Mutating a nanobody against Branchiostoma calcium-dependent protein kinase 24-like

The nanobody covered a mostly helical surface of calcium-dependent protein kinase 24-like from Branchiostoma, where exposed aliphatic and aromatic side chains lay among lysines and beside a polar loop. All structures and mutational effects described here came from computation, and none was measured experimentally.

Target sequence, possibly a single domain of the protein: MASSTDELEQECEKILSDKELFNDYVARMNHWMRLNNGRVIDLFRKFDTNGDSVVSYQEFKEGMQRLGAPCSLAELHLLAKLLDTDNSRTIDYMEFSKGLRYMRKI

Starting nanobody: QVQLQESGGGLVQAGGSLRLSCTTSGLTLSIYNISWFRQAPGEEREFVGAILWGVGVTDYADSVKGRFTISRDNAKNTFYLQMNSLKTEDTAVYYCAAIGGIFRTDPEDYQYWGQGTQVTVSS

Folding the sequences together gives this model.
């Protein structure tokens, strides 16, 4: 249902506006990522088609779905937004690594 | 054009309270987060705390946990740092700074900065 970019952004805002939903989301993502960290990094690098360590939101979401991440499309979109520190609508390896570290703290 | 402006600094007695403001313009606040940093004379800037997109998801440096609270007024594009139970060690120039995505504790990751406001805590 939330397949358009506008719908995904609206669903992200719902998660972000509710502390309980956000805490549950972060806990679920952190748990899965701890068990699958190596697989995510490898898949992230495989989708890096430019060789510059930059992956688009679409490539990121597709890769995470392929790995079986326990997340809706909106939740994957939110993860991409949280990792994208300069709002480039891409994620580089440094943003990915540093962002994951900070997400584990919250 | 992005601008951040801190205000509300001043002299306060130890044990007292002070509220700082950070007024923003030119930022899309559904994308950028505001964090507070401080810098004492002769020290490097250190992370004080941050709030994620006004949701109430926050993080604080251990030295200020329980004493400082960050909040936001979306209608005014303004963020607040409420500082209670102030200590002489809190004396510093306080800065607000903006970053996209999840907030970070390293000041070099931040794109936009205010000019700072002085807080002095006397014993």
């Amino acid at each position: 249902m939330a397949s358009s970019t506008d719908e995904l952004e609206q669903e992200c805002e719902k998660i972000l506006s509710d502390k309980e939903l956000f805490n549950d989301y972060v806990a679920r993502m952190n748990h899965w990522m701890r068990l699958n960290n190596g697989r995510v990094i490898d898949l992230f690098r495989k989708f890096d088609t430019n060789g510059d360590s930059v992956v688009s939101y679409q490539e990121f979401k597709e890769g995470m779905q392929r790995l079986g991440a326990p997340c809706s499309l909106a939740e994957l979109h939110l993860l991409a937004k949280l990792l994208d520190t300069d709002n480039s609508r891409t994620i580089d390896y440094m943003e990915f690594s540093k962002g994951l570290r900070y997400m584990r703290k919250i | 054009q992005v601008q951040l402006q801190e205000s509300g600094g001043g002299l306060v007695q130890a044990g007292g309270s002070l509220r700082l403001s950070c007024t923003t313009s030119g930022l899309t606040l559904s994308i950028y987060n505001i964090s507070w940093f401080r810098q004492a004379p002769g020290e490097e800037r250190e992370f004080v705390g941050a709030i994620l997109w006004g949701v109430g998801v926050t993080d604080y440096a251990d030295s200020v946990k329980g004493r400082f609270t960050i909040s936001r007024d979306n209608a005014k594009n303004t963020f607040y740092l409420q500082m209670n139970s102030l200590k002489t060690e809190d004396t510093a120039v306080y800065y607000c700074a903006a970053i996209g995505g999840i907030f970070r504790t390293d000041p070099e990751d931040y794109q936009y900065w205010g000019q700072g406001t002085q807080v002095t805590v006397s014993s």

Residues were numbered sequentially along each chain, without an antibody numbering scheme. At the start, the binder's CDR2 (L52, W53, V55 and V57) rested against target L16, S17, F22 and I106, while I31 in CDR1 touched target N87. CDR3 made backbone hydrogen bonds with target L82 and T85, lay against target G99, Y102 and I106, and formed a salt bridge from D109 to target K98. Each mutant was built from and compared with the baseline, meaning the best design so far.

Y32F/G100H raised predicted affinity and became the baseline. G100 in CDR3 had offered only a backbone hydrogen bond to target T85. The histidine hydrogen-bonded to target N87 and the backbone of K81 and D84, and packed against K81, T85 and N87. In CDR1, position 32 lost a faint contact with target D86, and I31 shifted from target N87 to L16 and L82. A ring able to donate and accept hydrogen bonds plausibly suited the polar loop, although this mutant did not separate the two mutations.

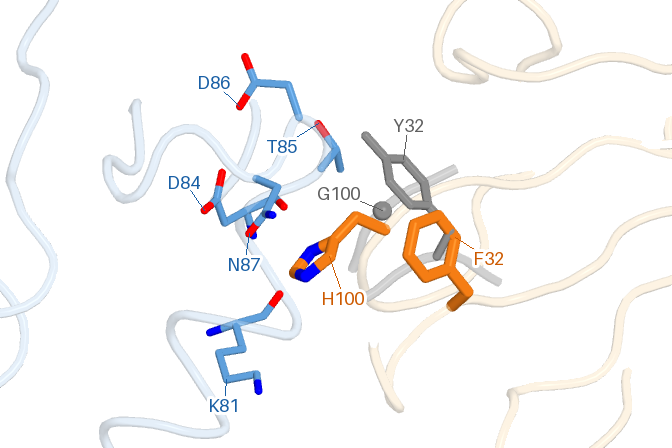
Y32F/G100H near target K81, D84, T85, D86 and N87, with old side chains in gray, new ones in orange and target residues in blue. Throughout, dashed lines are the polar contacts of just the one model drawn; the text counts only contacts that most of the models share.

I102Y was predicted to diminish binding sharply and was dropped. The binder's I102 had been nestled among target L82, G99, Y102, M103 and I106, its backbone hydrogen-bonded to that of L82. The mutant could not be placed reliably on the target. Tyrosine was probably too large, and too polar at its tip, for this hydrophobic spot.

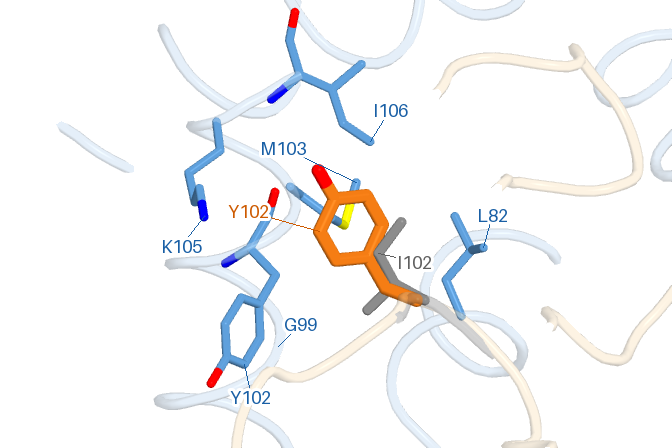
Binder I102Y, overlaid on the earlier design's pose, among target L82, G99, Y102, M103 and I106.

With L52R, predicted affinity fell, and the leucine stayed. L52 in CDR2 had lain against target F22, a natural partner for an aliphatic side chain. No dependable arrangement emerged for the mutant, so the cost of putting a charge beside that ring remained an inference.

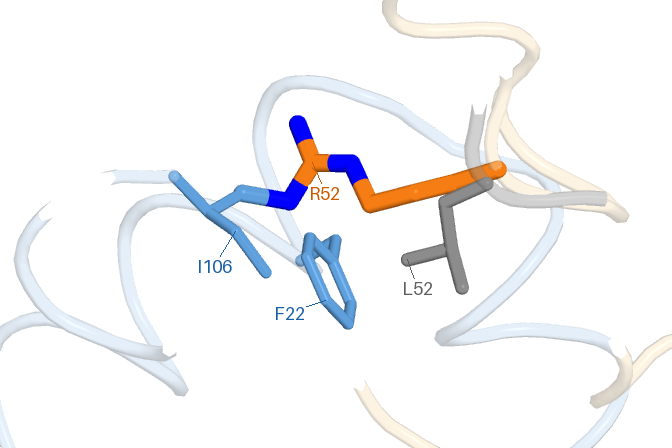
L52R beside target F22 and I106.

D106N lowered predicted affinity and was not kept. D106 in CDR3 had formed a salt bridge with target K98, and the mutant's position on the target was uncertain. Asparagine has nearly the shape of aspartate but is neutral, which pointed to the lost charge as the likely cause.

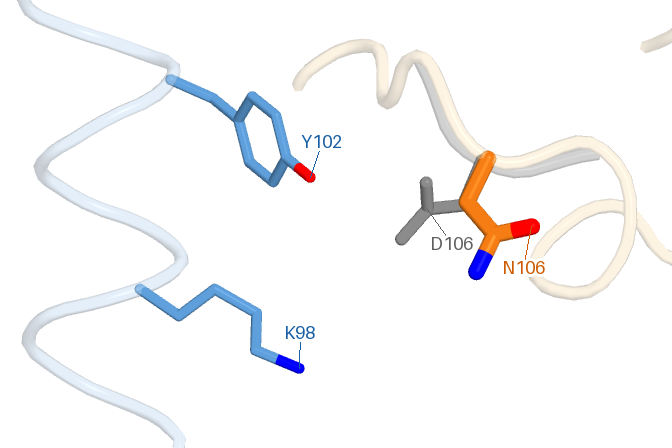
D106N beside target K98 and Y102.

I99H/R104D brought a large fall in predicted affinity, leaving the baseline unchanged. In CDR3, I99 had rested on target T85, while R104 had lain along target K98 and Y102 and hydrogen-bonded to the backbone of L83. The mutant gave no trustworthy complex. A short aspartate may have been unable to replace the arginine's packing, but either mutation could have been responsible.

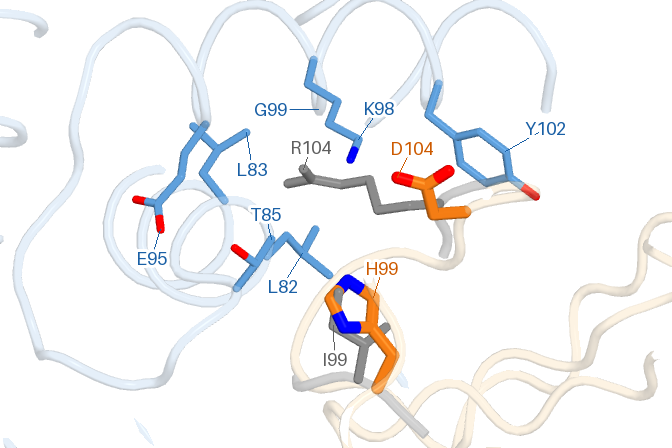
I99H/R104D with target L83, T85, E95, K98 and Y102.

D106G was predicted to diminish binding and was set aside. Glycine removed the carboxylate that had paired with target K98, and the new contacts could not be established. Extra loop flexibility may have contributed, though loss of charge was the explanation that also fitted D106N.

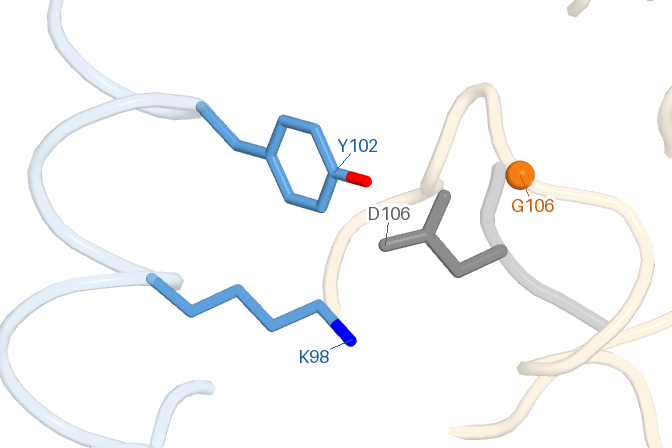
D106G beside target K98 and Y102.

For D106F/D109Q, predicted affinity fell steeply, so both aspartates were retained. Each had formed a salt bridge with target K98, which neither phenylalanine nor glutamine can do. No binding geometry was well supported. The result fitted a need for negative charge near that lysine, although the bulk of phenylalanine could also have mattered.

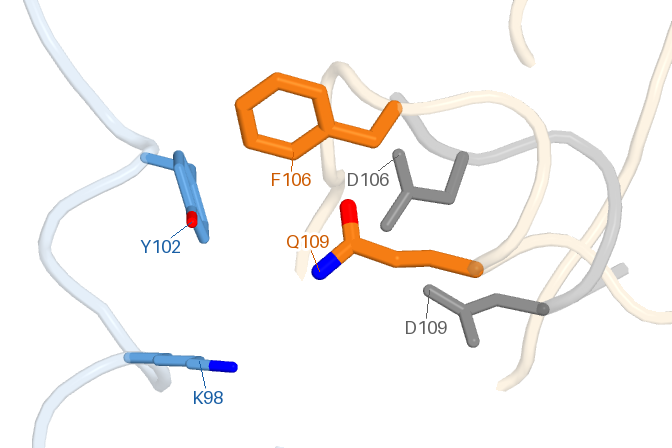
D106F/D109Q with target K98 and Y102.

F103W/R104I reduced predicted affinity and was discarded. Binder F103 had only grazed target Y102 and I106, whereas R104 had packed against target K98 and Y102 and bonded to the L83 backbone. The mutant's placement was too uncertain to read. Isoleucine has no side-chain hydrogen bond donor and tryptophan needs more room, and either might have contributed.

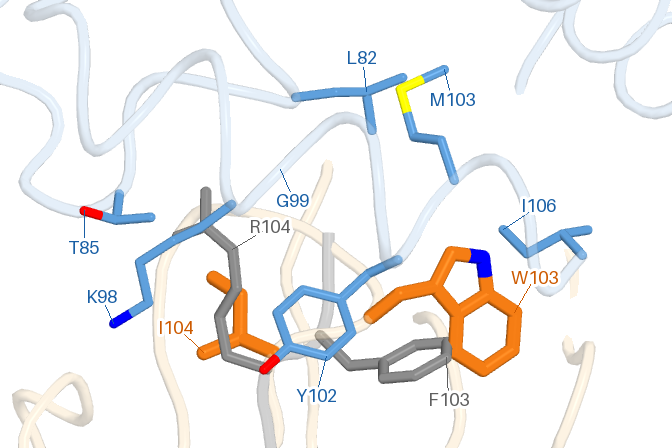
F103W/R104I, overlaid on the earlier design's pose, near target L82, K98, Y102, M103 and I106.

S30N left predicted affinity about level, and the baseline kept its serine. S30 in CDR1 had made no consistent contact, and the asparagine only brushed target K81, N87 and R89. Meanwhile, binder H100 lost its packing against target K81 and its hydrogen bonds to N87 and the D84 backbone. The contacts did not explain why those losses cost so little.

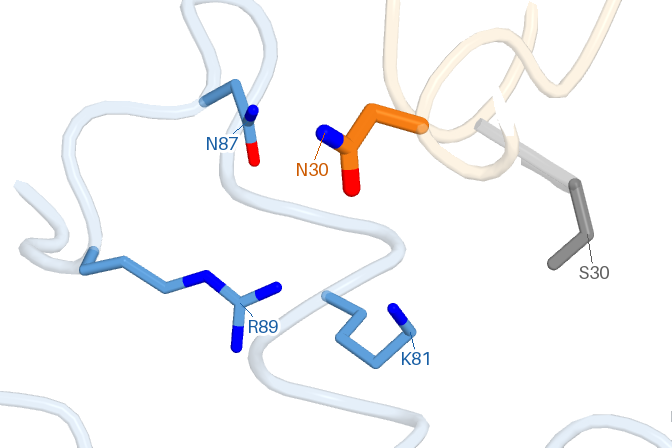
S30N near target K81, N87 and R89, with the old binder overlaid on the new pose.

R104I/D109Y was predicted to diminish binding greatly and was not carried forward. It removed both the arginine that lay along target K98 and Y102 and an aspartate that paired with K98, and no reliable complex resulted. Disruption around that lysine was a plausible cause, but the share of each mutation was unknown.

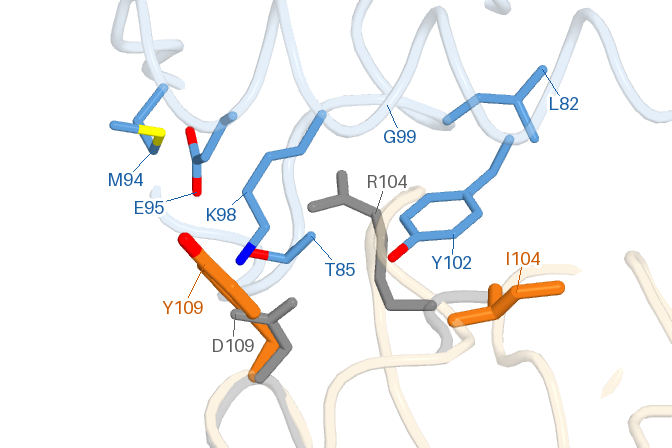
R104I/D109Y, overlaid on the earlier design's pose, near target T85, E95, K98 and Y102.

D59W was predicted to boost binding and entered the baseline. D59 in CDR2 had formed a salt bridge with target K105. The tryptophan instead lay against target I106, which binder V57 no longer touched. Salt bridges exposed to water often contribute little, so covering a hydrophobic side chain with a broad ring may have been worth more than this charge pair.

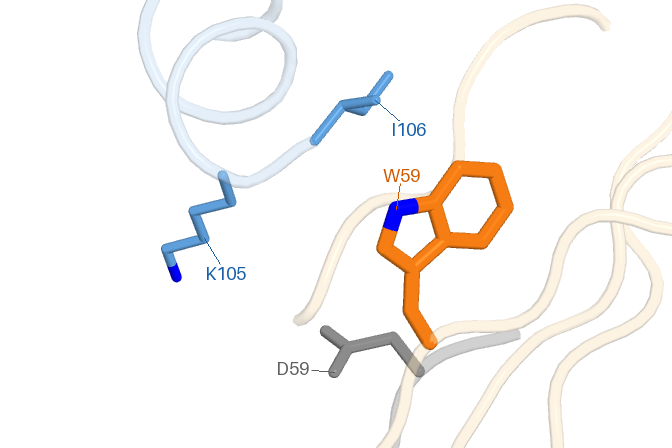
D59W beside target K105 and I106.

With V55P/R104H, predicted affinity rose, and both mutations were kept. V55 in CDR2 had touched target L16 and K19 and made a backbone hydrogen bond with L16. Proline gave up that bond and packed against L16 and F22. In CDR3, H104 preserved the arginine's contacts with target K98 and Y102 and added T85. Proline may have fitted the hydrophobic patch better, and the flat histidine apparently could stand in for arginine, but neither was tested alone.

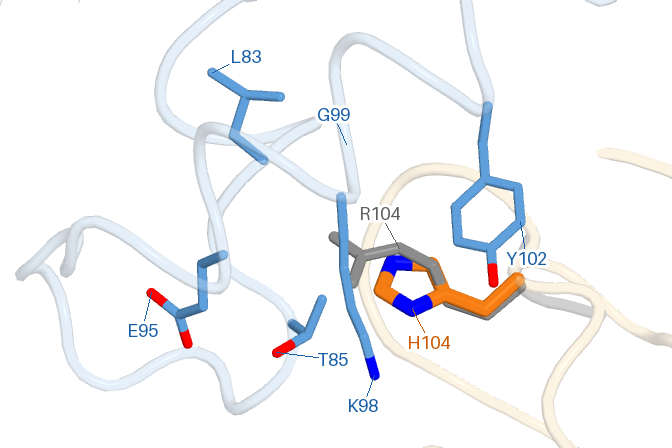
R104H with target L83, T85, E95, K98 and Y102.

F32Y raised predicted affinity, returning the original tyrosine to the baseline. Binder F32 had made no lasting contact, and Y32 only skimmed target N87, too little to explain the gain. The reversal suggested that G100H had driven the improvement from Y32F/G100H, although other positions had changed since then.

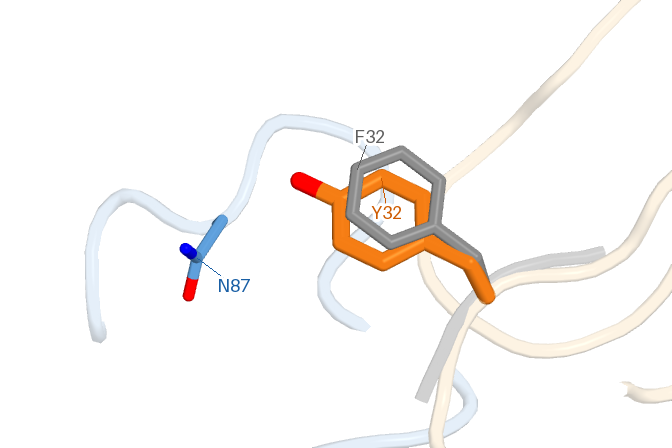
F32Y beside target N87.

S30R made no appreciable difference to predicted affinity and was not adopted. In this baseline, binder S30 hydrogen-bonded to target E13 and touched L16. Arginine formed a salt bridge with E13 and a hydrogen bond to target S17. Elsewhere, binder I102 traded target I106 for G99, and binder F103 settled against target Y102. The new polar contacts may only have repaid the cost of immobilizing a long, well-hydrated side chain.

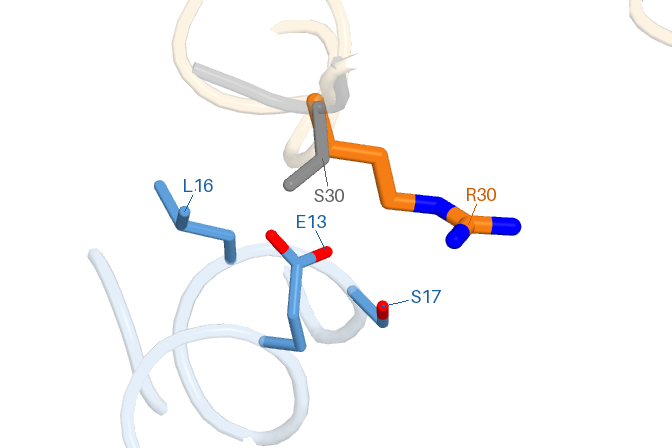
S30R with target E13, L16 and S17.

Y32K/F103L sent predicted affinity far lower, and the baseline stood. Binder Y32 had made only glancing contact with target N87, as had F103 with target Y102 and I106, and the mutant could not be positioned with any certainty. Such light contacts did not account for so large a loss. One or both aromatic rings may have supported the shape of the binder's own loops.

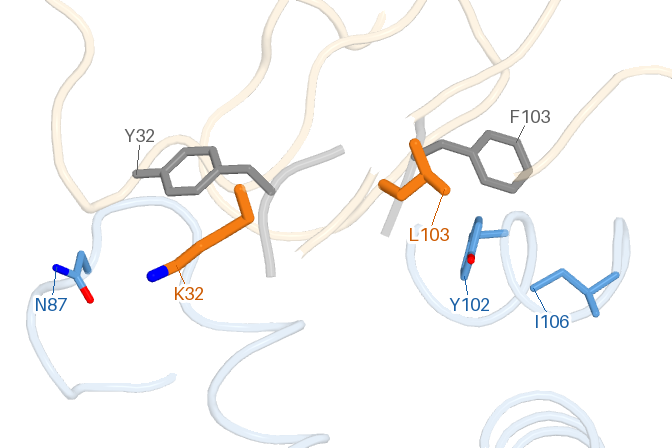
Y32K/F103L with target N87, Y102 and I106.

I31L/I99N was predicted to diminish binding and was dropped. L31 kept the isoleucine's contacts with target L16, K81 and L82, while position 99 exchanged packing against target T85 for a hydrogen bond to its backbone. The neighbouring binder H100 lost its packing and hydrogen bond with target K81 and its bond to N87. That disturbance may have contributed, though S30N had tolerated similar losses, and the two mutations were not separated.

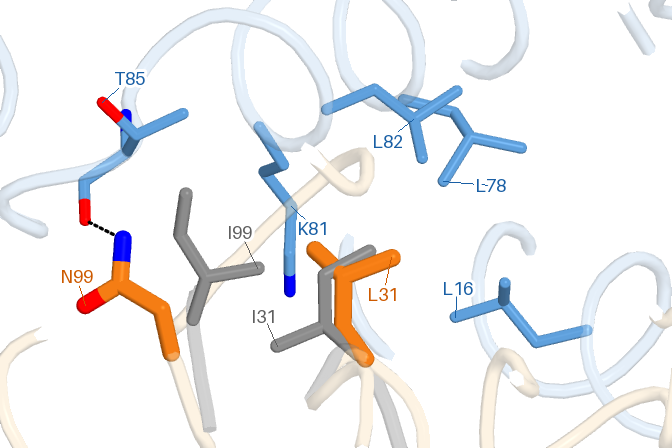
I31L/I99N with target L16, L78, K81, L82 and T85.

The best design overall was the baseline reached with F32Y, which differed from the start by V55P/D59W/G100H/R104H. Its predicted binding was far better than that of the starting nanobody, and its interface was modelled with moderate confidence.

Final nanobody: QVQLQESGGGLVQAGGSLRLSCTTSGLTLSIYNISWFRQAPGEEREFVGAILWGPGVTWYADSVKGRFTISRDNAKNTFYLQMNSLKTEDTAVYYCAAIHGIFHTDPEDYQYWGQGTQVTVSS

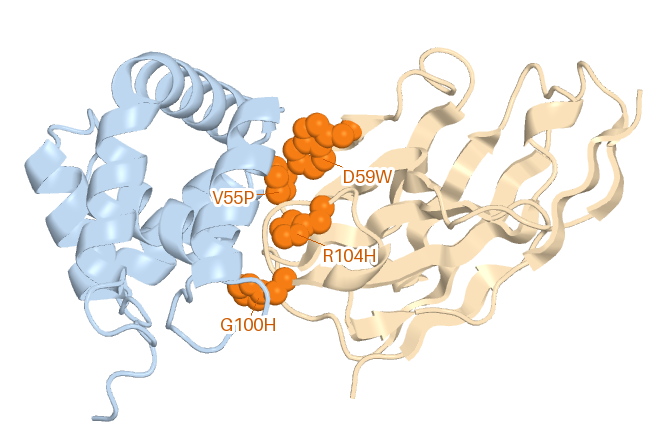
The whole final complex, with the target in pale blue, the binder in pale orange and side chains that differ from the start as orange spheres.

Taken together, the predictions favored a binder that covered the target's hydrophobic surface with well-fitting nonpolar side chains. In the best design, binder I102 sat against target Y102, M103 and I106 while bonding to the L82 backbone. Binder L52, P55 and V57 gathered around target F22, binder I31 covered target L16 and L82, and binder W59 covered target I106. The polar parts of the site were best matched by histidine at binder position 100, hydrogen-bonding along target K81 to N87, and by aspartates at 106 and 109, paired with target K98. Nearby, binder I99 rested on target T85 and binder T105 hydrogen-bonded to target Y102, while position 104 accommodated histidine or arginine against target K98 and Y102.

The predictions argued against tyrosine at binder position 102, arginine at 52 and loss of the charge at 106. With less certainty, because the mutations came in pairs, they also disfavored aspartate or isoleucine at 104, polar residues at 99, lysine at 32 and replacement of F103 or D109. Salt bridges were not favored everywhere: adding one to target E13 brought no predicted gain, and the one to target K105 was better exchanged for hydrophobic packing, whereas every mutant that removed an acidic partner of target K98 lost predicted affinity.